Mutating a nanobody against a Magnetococcaceae carrier domain-containing protein

Target, a carrier domain-containing protein from Magnetococcaceae: MQQATIAAILAEAITELNRQLPAESRLQSQDSETILVGEGGVLDSLSLITLFVAVEEQLQEQLDLSLSLLDAMADEGNMAHFHTLGRLTQWLVEQA

Starting nanobody, numbered sequentially along the chain: QVKLEESGGGLVQAGGSLRLSCAASGSTSSIFSMGWFRQAPGKEREFVADIRIFWGYAYYADSVKGRFTIYRDNYKNTVYLQMNSLKPEDTAVYYCNALDVSSREYYWGQGTQVTVSS

Here is the predicted structure of the unmutated complex.
Amino acid sequence: MQQATIAAILAEAITELNRQLPAESRLQSQDSETILVGEGGVLDSLSLITLFVAVEEQLQEQLDLSLSLLDAMADEGNMAHFHTLGRLTQWLVEQA
Amino acid sequence: QVKLEESGGGLVQAGGSLRLSCAASGSTSSIFSMGWFRQAPGKEREFVADIRIFWGYAYYADSVKGRFTIYRDNYKNTVYLQMNSLKPEDTAVYYCNALDVSSREYYWGQGTQVTVSS
């Protein structure tokens, strides 16, 4: 199921990112309201880029989905899709 | 290549204000964020603030929240750091940086000295 695969890709990428971060900088939750980009988020800019590159690579490898999240984030029309984990998950399912 | 040019540093009394500027030139189309780190003598360089260029969202170190404001110009090639309510512990060399998306590396300016006297 593409939805389950996308959710697993995001969860694994976040888990691996958190291992590289000090405890106070980690994402404290991985539910649909967890903030990724925007006001209230805790990830610094390098962490965001690192996360999204990892997700891009897994989308290509596991789903043959050639999608640049970094380019999509630069588009004003897509900003809301990146706000929370739930929003990004739903948007990615729609792209697949 | 991205080149960064800082300005606006100087000497100010505690409680005063300064505004730093940083202009980016060169291959700037892949810059994700621009911002500032600072380094006091004998200490490690520490994060101060950055702004995610396309979104305009700012992120601050806890030590400067409520006192410093980072913002960008209309072309997204210049960022400013407004520093209010300055304290002697804000004394440092302030380095502009830019985070490049494709290389995932920081580019650094030469630094500008900020000195806050008591």

Every structure and binding outcome here comes from computation, and nothing has been measured.

Design 1. The first mutation is F32S, in the nanobody's CDR1. The starting sequence, our template, cannot be placed reliably on the target, so Phe32 has no known partners. Once F32S is introduced, the nanobody is predicted to bind more weakly. Its placement stays uncertain, so contacts cannot explain the cost of trading a ring for a small polar group.

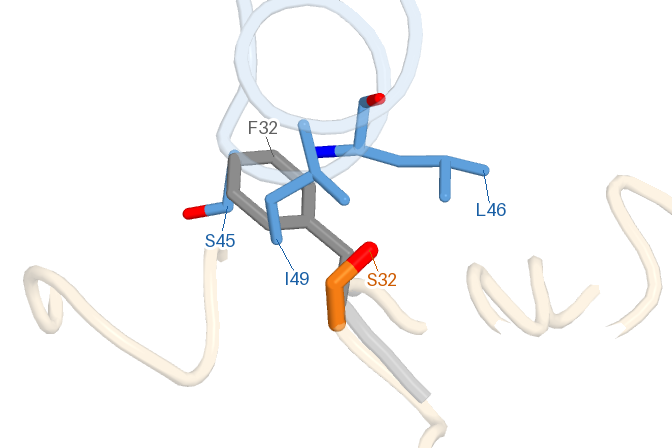
F32S near target Ser45, Leu46 and Ile49, with the old binder laid onto the new pose, the old side chain gray, the new one orange and target residues blue. Throughout, dashed lines are the polar contacts of just the one model drawn; the text follows the consensus of the predictions, so the two can differ.

Design 2. Y106Q replaces a CDR3 tyrosine, whose partners are also unknown, with a flexible amide. In silico, this should leave affinity about the same. With neither version convincingly docked, that says little about the tyrosine's role, and the template stays.

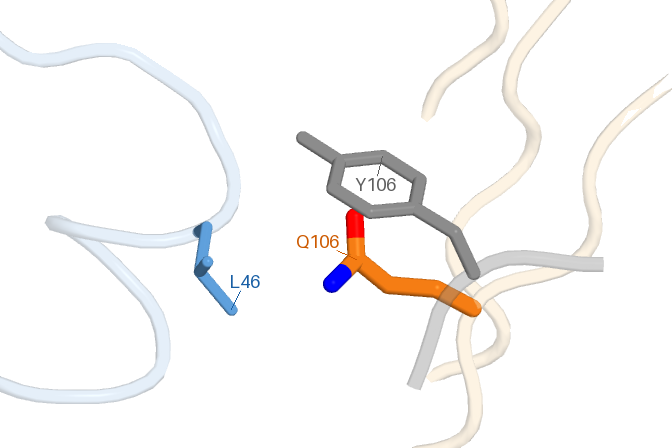
Y106Q with target Leu46.

Design 3. Y57H puts a smaller, more polar ring in CDR2, where Tyr57 has no assignable contacts. By the model's reckoning, the variant is a weaker binder than the template. No dependable pose emerges to show why.

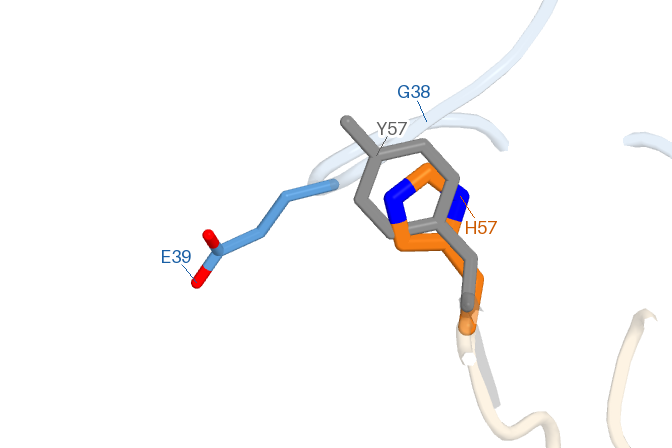
Y57H with target Gly38 and Glu39.

Design 4. F32L keeps the still unplaced CDR1 residue hydrophobic but removes its ring. With this mutation, modelled binding weakens. The docking remains unresolved, though the result hints that greasiness alone cannot replace phenylalanine.

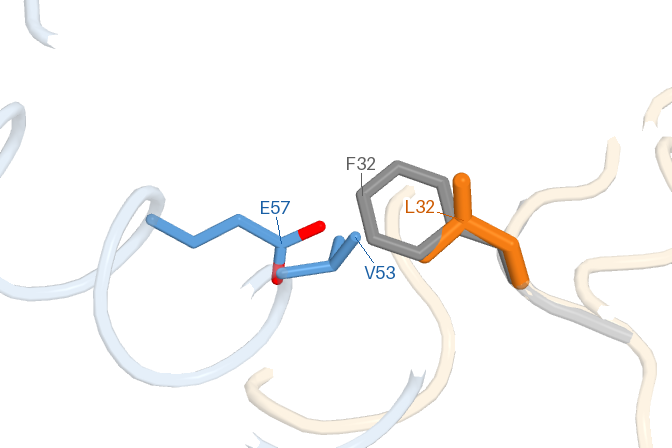
F32L near target Val53 and Glu57, with the old binder laid onto the new pose.

Design 5. R104G strips a long, positive side chain, with no established partner, from CDR3. The calculation says this should lower affinity. Lost charge or a floppier loop could be responsible, but there is no trustworthy complex to check.

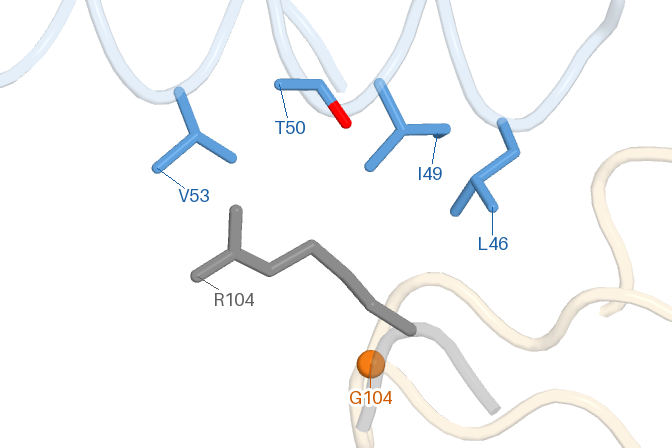
R104G with target Leu46, Ile49, Thr50 and Val53.

Design 6. F32H tries a polar aromatic ring in place of Phe32, whose contacts remain undefined. The model rates this variant a weaker binder than the template, again without settling on a pose. Since serine and leucine also fall short, the position may need both size and a nonpolar ring.

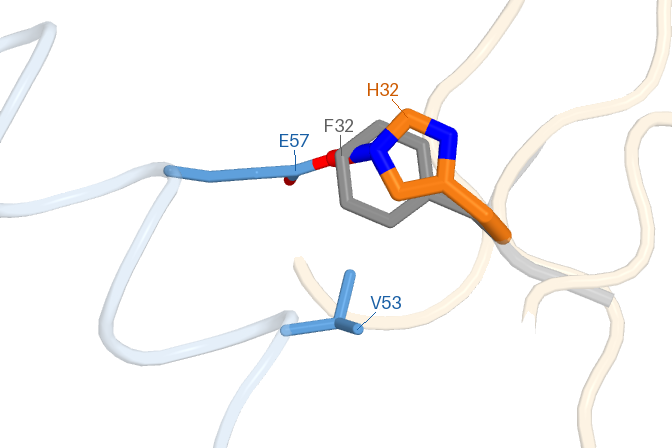
F32H near target Val53 and Glu57, with the old binder laid onto the new pose.

Design 7. D50L swaps a CDR2 aspartate, partners unknown, for a hydrophobe of similar shape. Once it is in, the nanobody becomes a weaker binder in the prediction. The carboxylate may be useful, but the uncertain docking cannot show how.

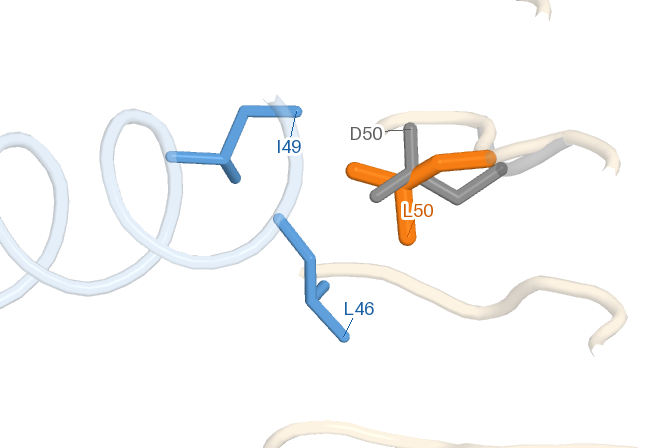
D50L with target Leu46 and Ile49.

Design 8. F54I exchanges CDR2's Phe54, which has no reliable contacts, for a branched aliphatic residue. Computed affinity should hardly change. The complex is still ill defined, and the template is retained.

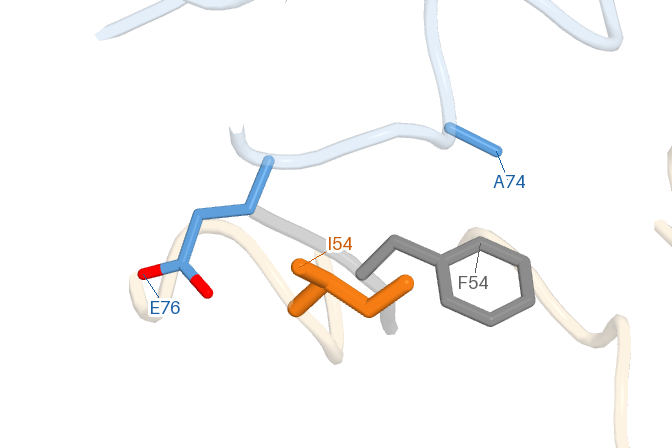
F54I with target Ala74 and Glu76.

Design 9. F54K gives the same unplaced position a long, positively charged side chain. By the model's estimate, this variant is a stronger binder than the template. A credible pose now appears, with Lys54 just grazing target Ala74 and Met79. Such light contact does not explain the gain, but lysine may suit an exposed rim on this acidic target better than either hydrophobe. F54K joins the template.

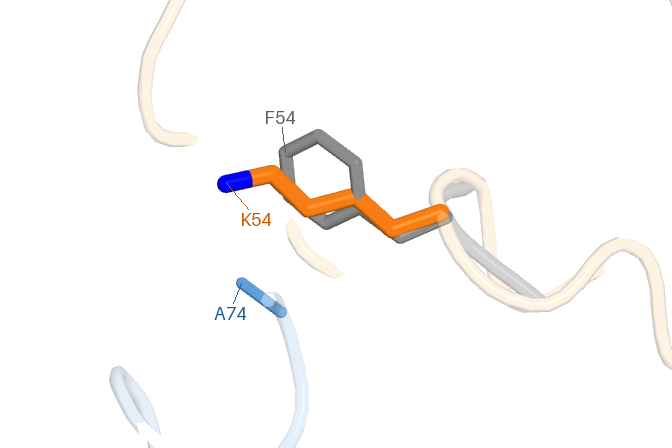
F54K with target Ala74.

Design 10. Y59L alters CDR2's Tyr59, which lies against the target's loop residues Val42, Leu43 and Asp44 and hydrogen-bonds to the Val42 backbone. Once Y59L is introduced, predicted binding becomes far tighter. Leu59 touches the same residues without the hydrogen bond. The nanobody's Phe32 moves from target Ser45 to Ala74, and its Arg104 leaves Val53, while framework Phe37 and Phe47 pick up target Leu46 and Asp44, respectively. The smaller side chain probably lets the whole binding face seat better. Y59L is carried forward.

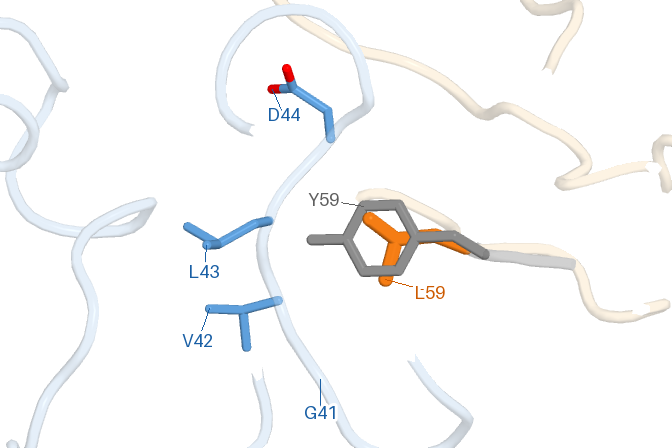
Y59L with target Gly41, Val42, Leu43 and Asp44.

Design 11. R52F replaces CDR2's Arg52, which rests on target Asp44 and hydrogen-bonds to the Leu43 backbone. In silico, the mutation should raise affinity. Phe52 covers target Asp44, Ser45 and Leu48, where the loop enters a helix, and the nanobody's Tyr106 gains a hydrogen bond to Ser45. There are costs: its Phe32 leaves Leu48, its Ser33 loses a hydrogen bond to Ser45, its Leu99 comes off that serine, and its Asp50 now sits near the like-charged Asp44. Burying a ring against Leu48 plausibly outweighs all this. R52F goes into the template.

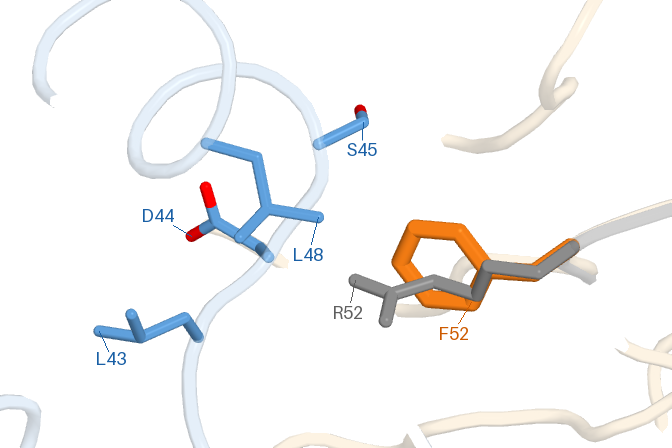
R52F with target Leu43, Asp44, Ser45 and Leu48.

Design 12. N97L changes a CDR3 asparagine that only brushes target Ser45. The model judges the variant a weaker binder than the template. Leu97 makes just glancing contact with Ser45 and Leu46. The nanobody's Tyr106 reaches target Ile49 but loses its hydrogen bond to Ser45, and Lys54 loses one to the Ala74 backbone. Leucine seems to disturb polar contacts while burying little itself.

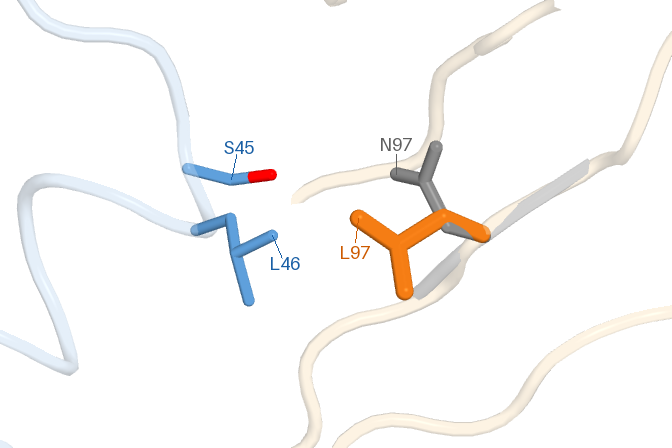
N97L with target Ser45 and Leu46.

Design 13. Y57W enlarges CDR2's Tyr57, which now lies along target Val37, Gly38 and Glu39 and hydrogen-bonds to the Gly38 backbone. With tryptophan there, the nanobody is expected to bind less tightly. Trp57 keeps those neighbors but not the bond. The nanobody's Trp55 pulls away from target Phe82 and His83, and Lys54 loses its Ala74 bond, although Leu99 regains Ser45. As histidine also fares worse, tyrosine's particular reach and hydroxyl probably matter.

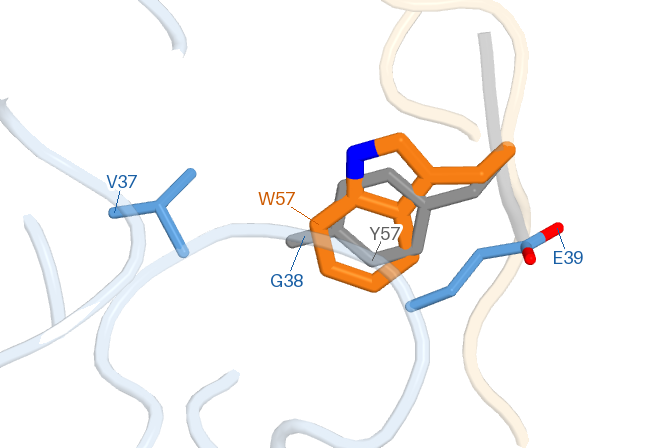
Y57W with target Val37, Gly38 and Glu39.

Design 14. S33A removes the hydroxyl from a CDR1 serine that now only skims target Ser45. According to the calculation, this should not appreciably alter affinity. Ala33 skims the same residue, and the nanobody's Leu99 settles against it. The hydroxyl appears dispensable in this pose, and the template is unchanged.

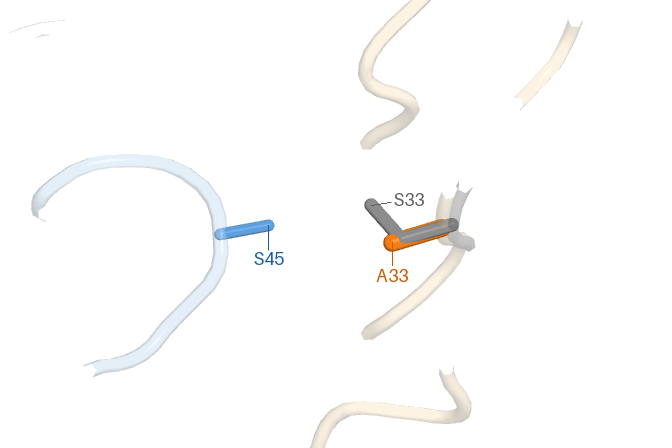
S33A with target Ser45.

Design 15. Y106W replaces CDR3's Tyr106, which leans on target Ser45 and Leu46 and hydrogen-bonds to the serine. By the model's reckoning, the variant is weaker than the template. Trp106 extends to Ile49 but forfeits the hydrogen bond, and framework Phe37 loses target Leu46. Glutamine made little difference before a pose emerged, so the trouble may be excess bulk as much as the missing hydroxyl.

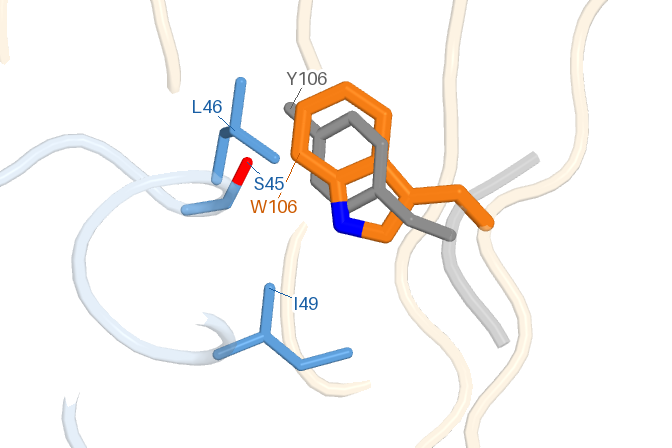
Y106W with target Ser45, Leu46 and Ile49.

Design 16. F32L is tried on the current template, where Phe32 sits against Met73 and Ala74 in a target helix. Once it is introduced, modelled binding is weaker. Leu32 touches the same pair and the nanobody's Val101 gains target Asp71, but its Phe52 slips off Asp44. A broad nonpolar ring may fill this space and support its neighbors best, which fits all the earlier substitutions here.

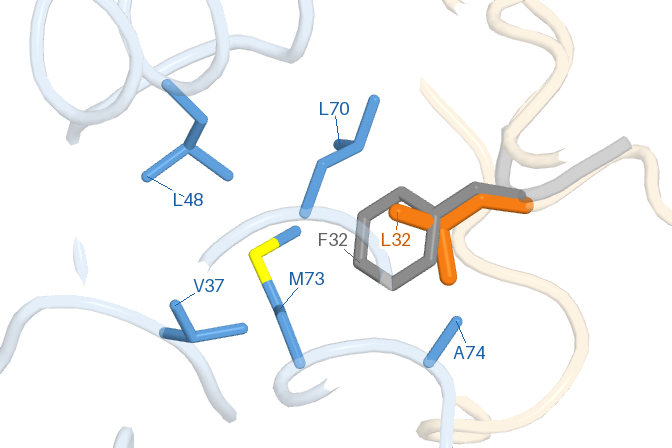
F32L with target Val37, Leu48, Leu70, Met73 and Ala74.

Design 17. W55Y shrinks CDR2's Trp55, which contacts target Val37, Gly38, Met79, Phe82 and His83 and hydrogen-bonds to the Met73 backbone. In silico, affinity should stay about level. Tyr55 gives up Gly38, Phe82 and His83 but nestles against Val37, Met73 and Met79, bonding to both methionine backbones, while the nanobody's Lys54 also meets Met79. Extra polar contact apparently offsets the smaller ring. The template keeps tryptophan.

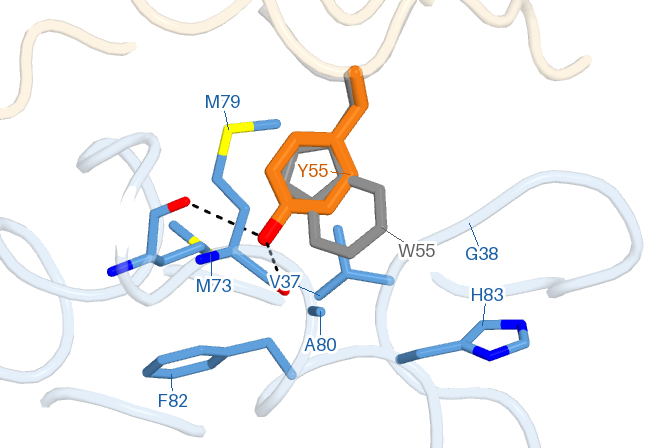
W55Y with target Val37, Gly38, Met73, Met79, Ala80, Phe82 and His83.

The best design overall is design 11, combining F54K, Y59L and R52F. It has a confidently modelled interface and is predicted to bind far better than the start.

Its sequence: QVKLEESGGGLVQAGGSLRLSCAASGSTSSIFSMGWFRQAPGKEREFVADIFIKWGYALYADSVKGRFTIYRDNYKNTVYLQMNSLKPEDTAVYYCNALDVSSREYYWGQGTQVTVSS

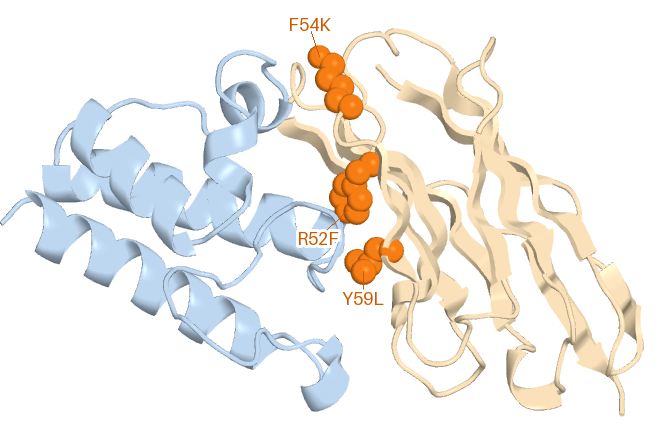
The whole final complex, target pale blue and nanobody pale orange, with side chains that differ from the start as orange spheres.

So what does this target want? The predictions favor a binder whose CDR2 follows the target's loop from Val37 to Asp44 and onto the next helix. That means a compact hydrophobe at nanobody position 59 against Val42 and Asp44, phenylalanine at 52 over Leu48, and tyrosine at 57 bonding to the Gly38 backbone. Position 55 takes a hydrogen-bonding aromatic, tryptophan or tyrosine, while 54 does better with lysine than with the hydrophobes tried.

Target Ser45 appears to want polar partners, supplied by the nanobody's Asp50 and Tyr106. Around it, the predictions favor keeping Phe32 against target Met73 and Ala74, and Arg104, which forms a salt bridge with target Glu56 and a hydrogen bond to Ser68. Asp50 and Arg104 were only varied before a pose emerged, so their roles are less certain. The nanobody's Phe37 on Leu46, Phe47 on Asp44, Leu99 on Ile49 and Val101 on Leu70 and Ala74 round out the interface but were never mutated.

The modelled results argue against leucine at nanobody positions 50 and 97, tryptophan at 57 and 106, histidine at 57, glycine at 104 and smaller side chains at 32. Extra hydrophobic bulk tends not to pay here when it costs a hydrogen bond to Ser45 or the Gly38 backbone.